# Reading mutations in a minibinder for a CBS domain-containing protein

The target is a CBS domain-containing protein from Acidobacteriota.

Target sequence: MTIKDLIDSRKDFYSIADDVTVHEAARYLREKEIRSVGVCDRQGKLLGVVSQSDISDKVAAENKCPAWMRVSEIMTSELTVVPPETSLDECVRLMEKHRFFHLPVVDQQGQYRGMISVRDILTVIALDEKARADMLESFMFPQR

Starting binder: SEAEQRELVRQAREVLDRIAELQAEGGGTPEELDAAIRLYRLFQAMDSKARRQVTDRIREVMA

This is the structural model for those sequences.
């Protein structure tokens, strides 16, 4: 199993520009109901990841004003990324070894393709089983 | 063996039930990460018959 089918099936993945304010990033995370998001340049290259915990720890806990800070000031820029062709086994291994809850996906052209979460492990398993089940049903009951 | 496969199915269902509990409590915990990794490893060890026996539960947890 690879993550390629999951990544290719997504119509939406979320990203923000590196010059948005921390306030704008916080509103985006709330509006999309996500805990973290990739920060990209204008070419779609991944520059970093910003999370709710970055905002809490680096802005709110420091009594700073999020409207006066750019997201690039608080994002994590030292990232482990994987290409879409990466096996699910390797993704799980990386998540286990490093305690990553998300893995950013960057293709061979350097384009950000979104993130793989813990829930996406279950999604890939379920998608693979559905495809196999549908193929078996087609052989058993071809008149459908 | 078939007995080994039945035990894998039993363990996977227990892990899935635990994941569902953790997600109901808010999710995003180290325990949830560990449970998902364990479920993946159990699933890899299963044959096709065993995998089908747990697939409906996986979809329920994801809903």
């Amino acid at each position: 199993m690879t993550i390629k089918d999951l990544i290719d099936s997504r119509k939406d993945f979320y990203s923000i520009a590196d010059d948005v304010t921390v306030h704008e990033a916080a509103r985006y995370l709330r509006e999309k109901e996500i805990r973290s998001v990739g920060v990209c340049d204008r070419q779609g290259k991944l520059l970093g990841v910003v999370s709710q915990s970055d905002i809490s720890d680096k802005v709110a806990a420091e009594n700073k004003c999020p409207a006066w800070m750019r997201v690039s000031e608080i994002m994590t820029s030292e990232l482990t990324v994987v290409p879409p062709e990466t096996s699910l086994d390797e993704c799980v291994r990386l998540m286990e070894k490093h305690r990553f809850f998300h893995l950013p996906v960057v293709d061979q052209q350097g384009q950000y393709r979104g993130m793989i979460s813990v829930r996406d492990i279950l999604t890939v398993i379920a998608l693979d089983e559905k495809a196999r089940a549908d193929m078996l049903e087609s052989f058993m009951f071809p008149q459908r | 063996s078939e007995a080994e496969q039945r035990e894998l199915v039993r363990q996977a269902r227990e892990v899935l039930d635990r994941i569902a509990e953790l997600q109901a409590e808010g999710g995003g915990t180290p325990e949830e990460l560990d449970a998902a990794i364990r479920l993946y490893r159990l699933f890899q060890a299963m044959d096709s018959k065993a995998r089908r026996q747990v697939t409906d539960r996986i979809r329920e947890v994801m809903a």

Every structure and binding verdict here is a computed prediction, not a measurement.

## Design 1

Problem: Does L39W+Y40M+S48W weaken or strengthen the binder's grip?

Solution: It greatly weakens the predicted grip, and no reliable placement emerges. In the parent, the best design so far, L39 rests on target L122, and Y40 lies among target L88, V92, I121 and I125 while hydrogen-bonding to the D89 backbone. Losing that ring or crowding position 39 could be responsible. The starting binder remains the parent.

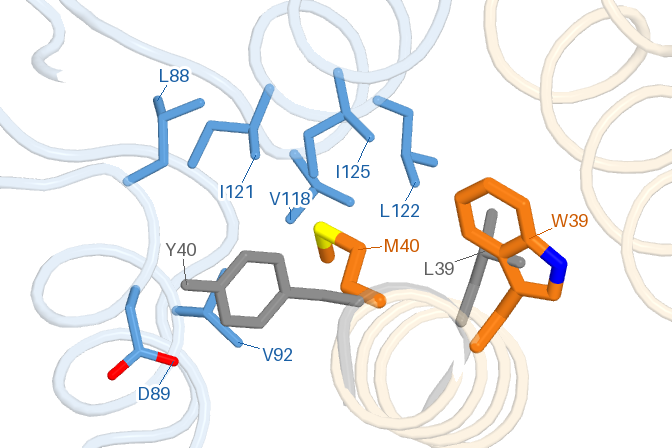
Y40M and L39W, with old side chains gray and new ones orange, near target D89, V92 and L122 in blue. Only one of the repeated predictions is pictured each time, with dashes for its possible hydrogen bonds; the description keeps to bonds found in a majority of the models.

## Design 2

Problem: I37K+F43S+R51P would impair recognition of the target. True?

Solution: True, predicted recognition suffers badly, leaving no dependable bound arrangement. The parent's I37 meets target V92 and E96, and its F43 meets target I125 and E129. Both become polar, while proline may disrupt binder helix 3.

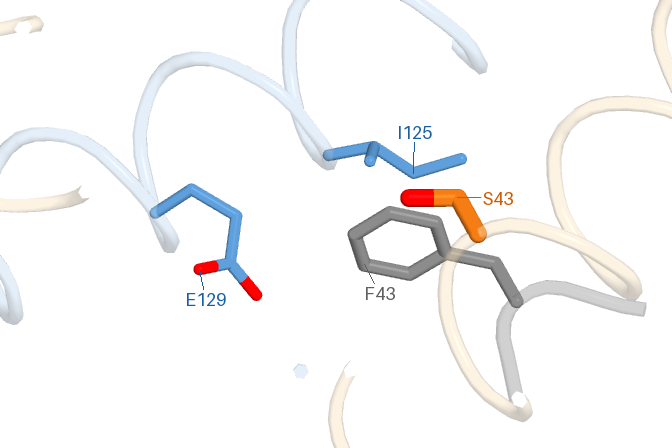
F43S laid onto the parent's pose, beside target I125 and E129.

## Design 3

Problem: How would you characterise the effect of G28D+I58K+A63G on binding?

Solution: Neutral: predicted binding is about the same, and the parent stays. Loop residue D28 gains a salt bridge to target R35, and K58 leans on target L122 and A126. Losses elsewhere, including Y40's hydrogen bond to the target backbone, may cancel these gains.

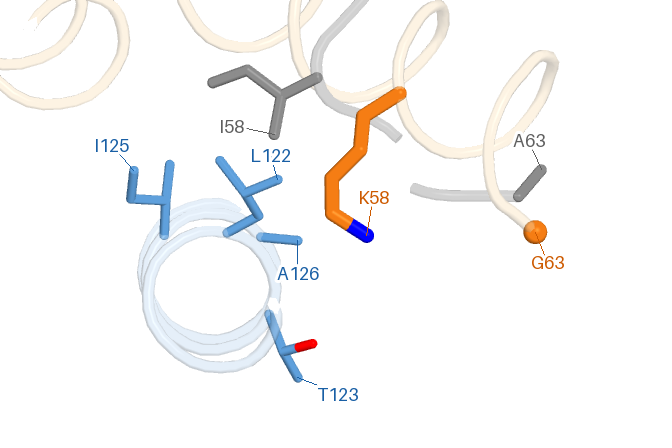
I58K and A63G near target L122, T123 and A126.

## Design 4

Problem: Does A36M+S48P+M62Y loosen or tighten the grip?

Solution: It tightens the predicted grip, making this the new parent. On helix 2, alanine 36 reaches only target V118, whereas the longer, flexible methionine also covers R119 and L122, plausibly filling spare room. On helix 3, P48 grazes target E129, and Y62 lies against target R119 and L122. No mutation can be credited alone.

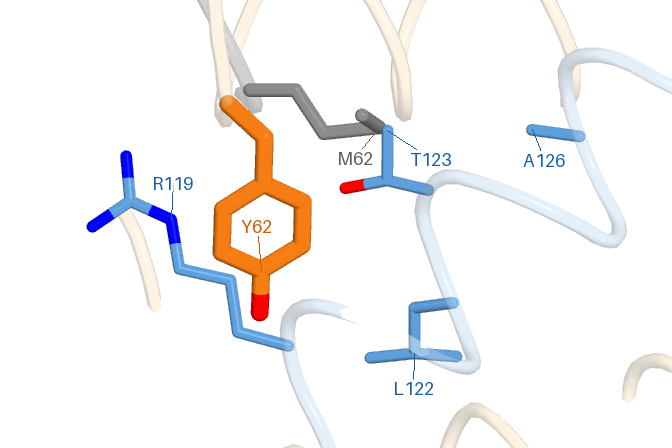
M62Y near target R119, L122 and T123.

## Design 5

Problem: M36N+I37K+Y40L would impair recognition. True?

Solution: True, and severely so in the prediction, which finds no convincing docked position. These helix 2 positions cover target V92, V118, I121, L122 and I125 in the parent. An amide, a charge and a smaller side chain probably suit that hydrophobic surface poorly.

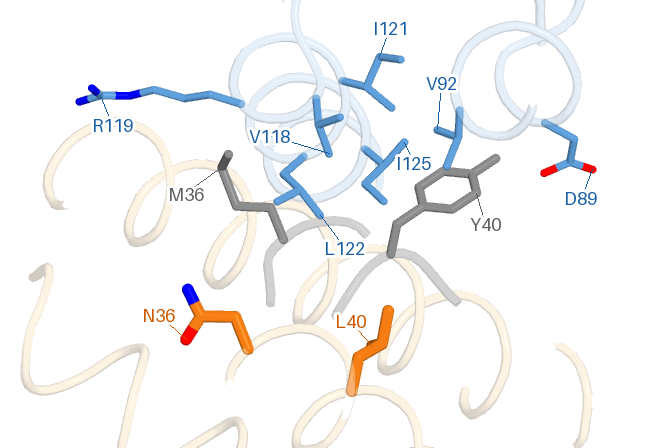
Y40L and M36N laid onto the parent's pose, near target D89, V92, V118 and L122.

## Design 6

Problem: What is the effect of T29L+D34Y+I37K on binding?

Solution: Very unfavourable: predicted binding falls sharply. Y34 gives up the salt bridge to target R99, while K37 pairs with target E96 but leaves V92. The binder shifts, and its L39 comes away from target L122. The new charge pair apparently cannot repay these losses.

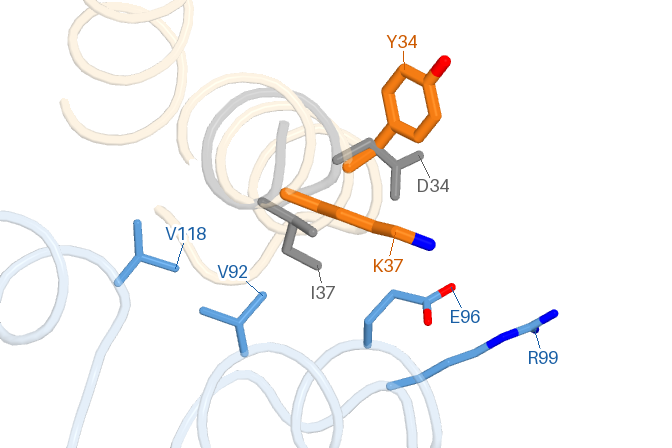
I37K and D34Y near target V92, E96 and R99.

## Design 7

Problem: Does L33Y+Q44S+R59K weaken or strengthen the grip?

Solution: It weakens the modelled grip. Y33 adds hydrogen bonds to the backbone of target M95 and F100, but K59 loses the arginine's contact with target K130. Position 44 stays marginal. These contacts do not clearly explain the decline.

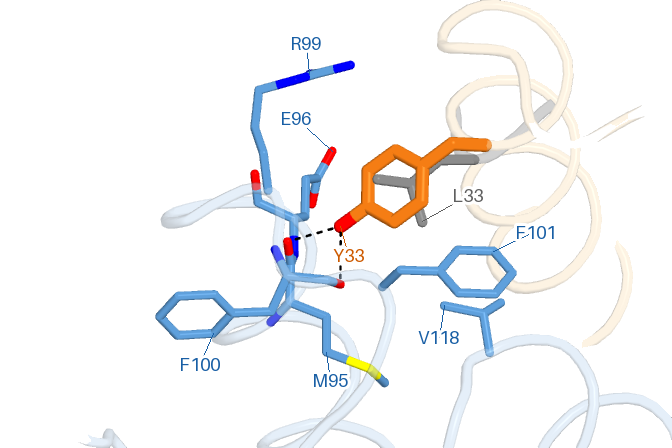
L33Y near target M95, R99, F100 and F101.

## Design 8

Problem: M36Y+I37Q+P48A would impair recognition. True?

Solution: True, predicted recognition is much poorer. Y36 reaches target F101 but leaves L122, and polar Q37 lets go of target V92. Binder Y40 also loses its bond to the target backbone. A rigid ring at 36 may fit less readily than methionine, disturbing its neighbours.

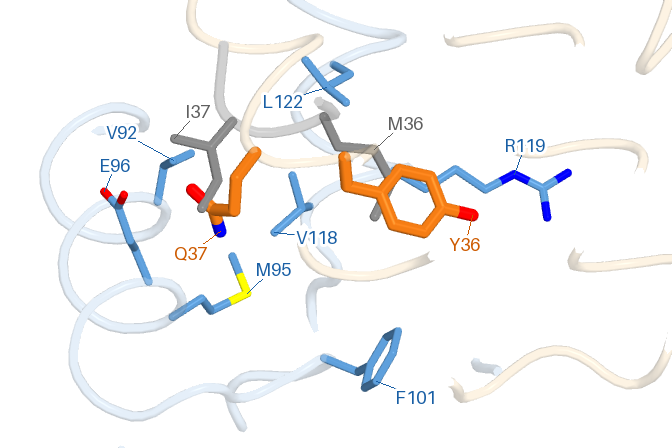
M36Y and I37Q near target V92, F101, V118 and L122.

## Design 9

Problem: How does P48R+R51N+R59W affect binding?

Solution: Unfavourably: predicted binding suffers. N51 removes a positive charge near target R132, but R48 puts another beside it, so repulsion probably persists. W59 keeps target L127 and K130 but loses A126, and binder F43 parts from target E129.

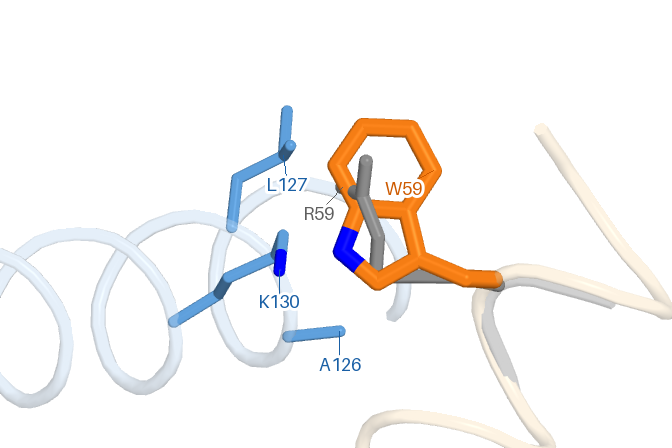
R59W near target A126, L127 and K130.

## Design 10

Problem: Does M36E+Y40L+R41W loosen or tighten the grip?

Solution: It loosens the predicted grip drastically. E36 forms a salt bridge with target R119 but leaves V118, L40 cannot supply tyrosine's hydrogen bonds to target D89, and W41 trades the salt bridge with target E96 for a hydrogen bond. The binder moves, also separating its D34 from target R99.

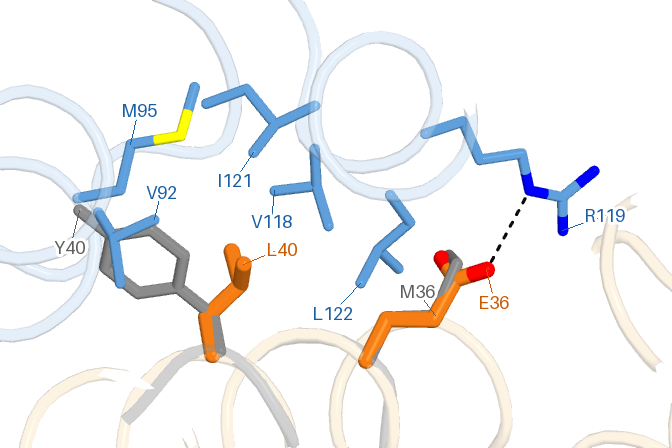
Y40L and M36E, with the parent laid onto the new pose, near target V92, V118 and R119.

## Design 11

Problem: G28Y+L33I+D34L would impair recognition. True?

Solution: True, recognition is predicted to decline. I33 keeps target F101 but loses R99, and L34 touches that arginine without a charge to pair with it. Y28 reaches target R35, seemingly too little to compensate.

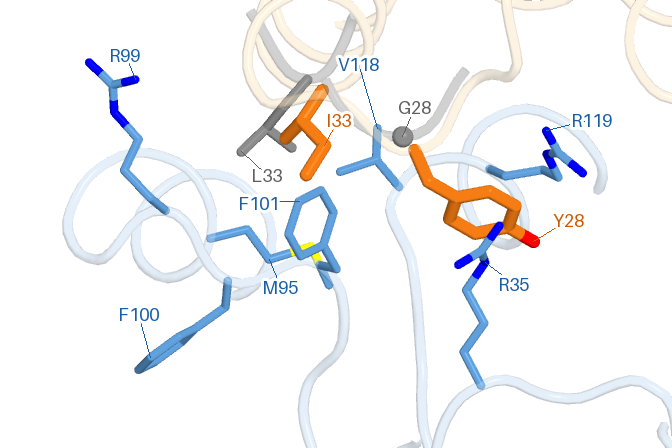
L33I and G28Y near target R35, R99 and F101.

## Design 12

Problem: How would you characterise I37V+F43D+R52V?

Solution: Unfavourable: computed binding suffers. V37 keeps the same partners, but D43 only skims target I125, and V52 loses target A133. Replacing an aromatic ring with a negative charge near target E129 is a plausible cause.

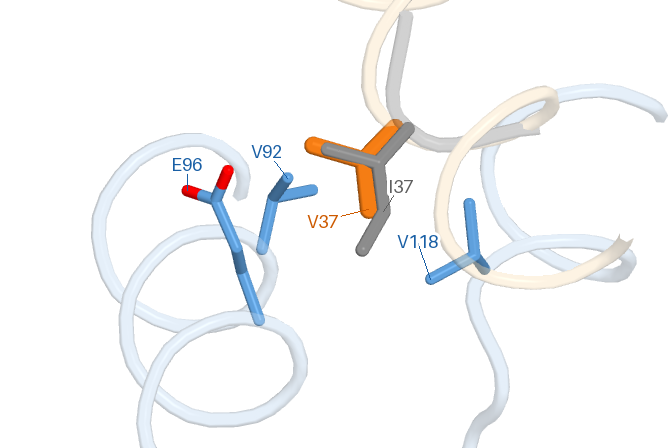
I37V near target V92, E96 and V118.

## Design 13

Problem: Does T29M+Y40W+T55Y weaken or strengthen the grip?

Solution: It greatly weakens the predicted grip. W40 retains tyrosine's neighbours and a hydrogen bond to target D89, but loses the bond to that residue's backbone. On helix 3, Y55 leaves target A126 and R59 leaves target K130. The larger rings may fit awkwardly, though the contacts hardly explain so large a drop.

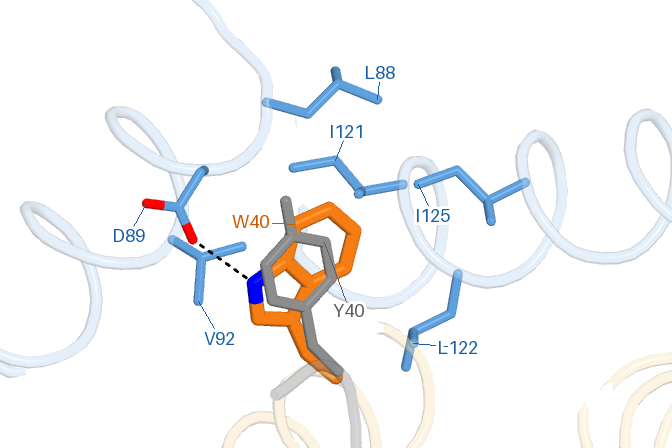
Y40W near target L88, D89, V92 and I125.

## Design 14

Problem: L39F+R41K+Y62H would impair recognition. True?

Solution: Not true; predicted recognition improves, and this becomes the parent. F39 still covers target L122, K41 preserves the salt bridge to target E96, and H62 adds a hydrogen bond to target T123. Binder E32 also pairs with target R119. Adding polar links while conserving the chemistry at 39 and 41 may account for the gain.

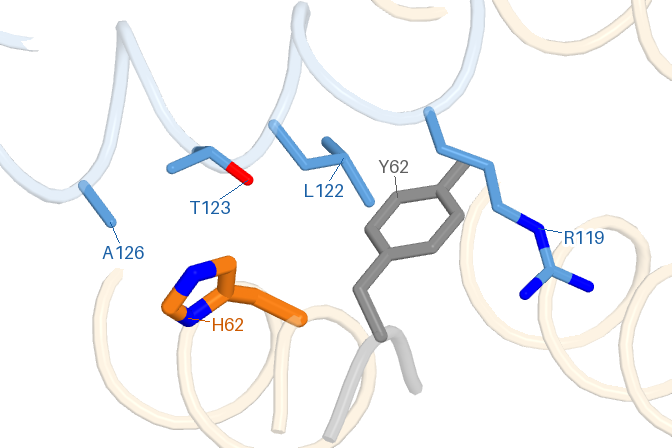
Y62H near target R119, L122 and T123.

## Design 15

Problem: What does G28D+L33I+D34E do to binding?

Solution: The effect is unfavourable: modelled binding drops. D28 pairs with target R35, and I33 keeps leucine's partners, but E34 loses the salt bridge to target R99. Since the charge at 34 is unchanged, side-chain length may matter there too.

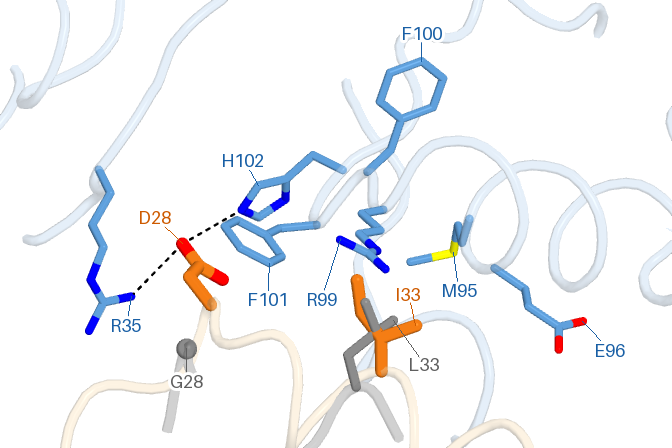
L33I and G28D near target R35, R99 and F101.

## Design 16

Problem: Does E32K+I37V+R51W loosen or tighten the grip?

Solution: It loosens the predicted grip. Reversing the charge at 32 breaks the salt bridge to target R119, and V37 offers less hydrophobic bulk to target V92. W51 lies against target E129 and R132 without arginine's like charge, apparently an insufficient return.

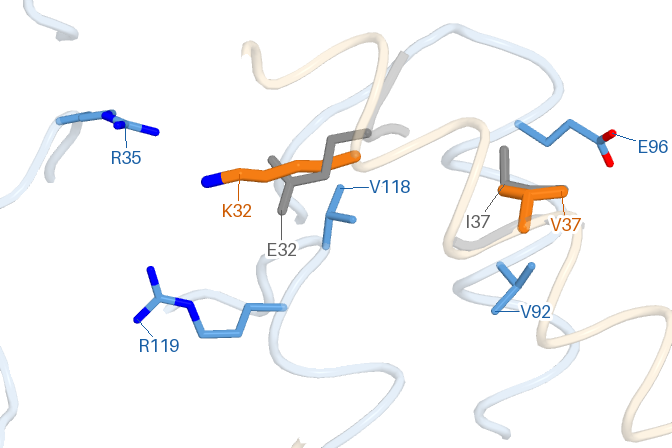
I37V and E32K near target V92, E96 and R119.

## Design 17

Problem: F39L+R59L+H62M would impair recognition. True?

Solution: Not true; recognition is predicted to improve, and these mutations are carried forward. The parent's R59 has no stable partner, whereas L59 settles against target A126 and L127, a likely hydrophobic match. L39 keeps target L122, and M62 hydrogen-bonds through its backbone to target R119. Their separate contributions are unresolved.

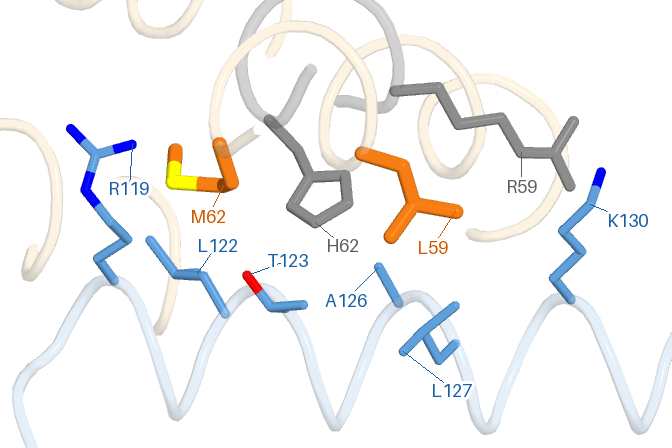
H62M and R59L near target R119, L122, A126 and L127.

## Design 18

Problem: How does M36I+L59R+V61E affect binding?

Solution: Very unfavourably: predicted binding is far poorer. Branched I36 adds target I121, but the binder shifts, losing L39's contact with target L122 and Y40's bond to the target backbone. R59 pairs with target E129 yet approaches the positive R132, and E61 finds no partner. The displacement may outweigh the new contacts.

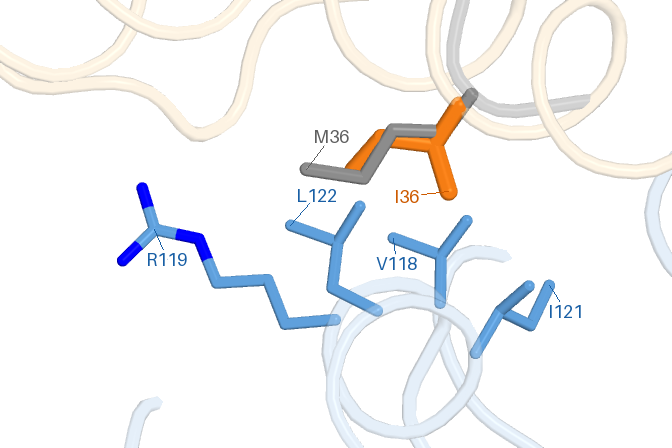
M36I near target V118, R119, I121 and L122.

## Design 19

Problem: Does L33M+R51Q+M62E weaken or strengthen the grip?

Solution: Neither; the predicted grip is essentially unchanged, so the parent stays. M33 adds target F100, and Q51 keeps target E129 without a like charge near R132. E62 loses target L122 and the hydrogen bond to R119, perhaps offsetting those changes.

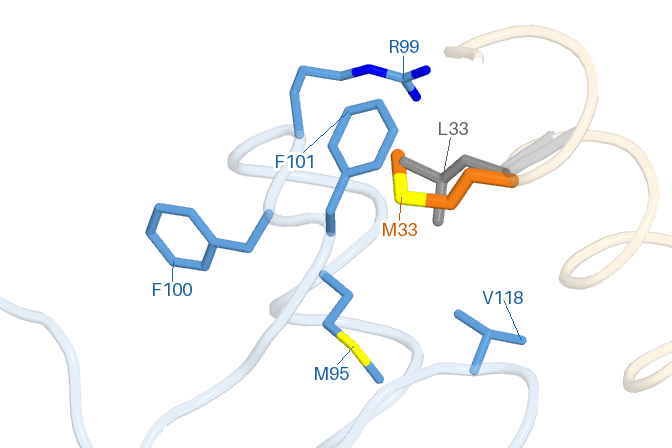
L33M near target R99, F100 and F101.

## What the target wants

Design 17 is the best overall, with much better predicted binding than the start and a confidently modelled interface. Its net mutations are A36M+R41K+S48P+R59L.

Final binder: SEAEQRELVRQAREVLDRIAELQAEGGGTPEELDAMIRLYKLFQAMDPKARRQVTDRILEVMA

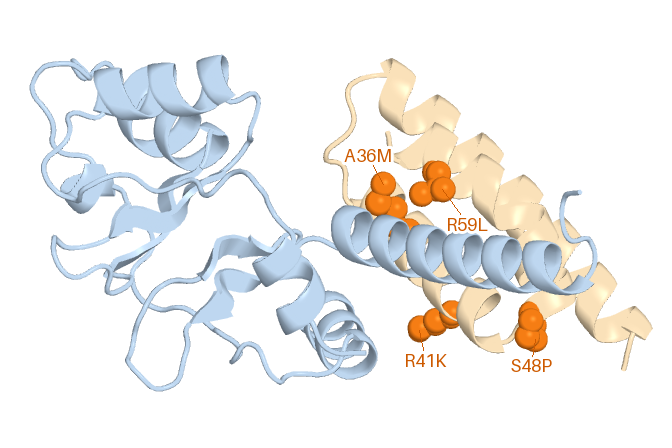
The final complex, with the target pale blue, the binder pale orange and side chains that differ from the start as orange spheres.

Because the mutations come in groups, preferences at single positions are inferences. The predictions favour a hydrophobic face on binder helix 2 against target V92, V118, I121, L122 and I125: flexible methionine at 36, isoleucine at 37, leucine or phenylalanine at 39, and phenylalanine at 43. Tyrosine at 40 supplies both a ring and hydrogen bonds to target D89, and every design replacing it fares far worse.

Around that face, they favour salt bridges from binder E32 to target R119, from D34 to target R99, and from lysine or arginine at 41 to target E96. Leucine or methionine suits position 33, beside target F101. On helix 3, leucine at 59 suits target A126 and L127, while position 62 accepts varied side chains.

The predictions disfavour polar replacements on the hydrophobic face, tryptophan at 39 or 40, rigid or branched substitutes for M36, and changes to D34. An extra salt bridge is not expected to help when the central packing is disturbed.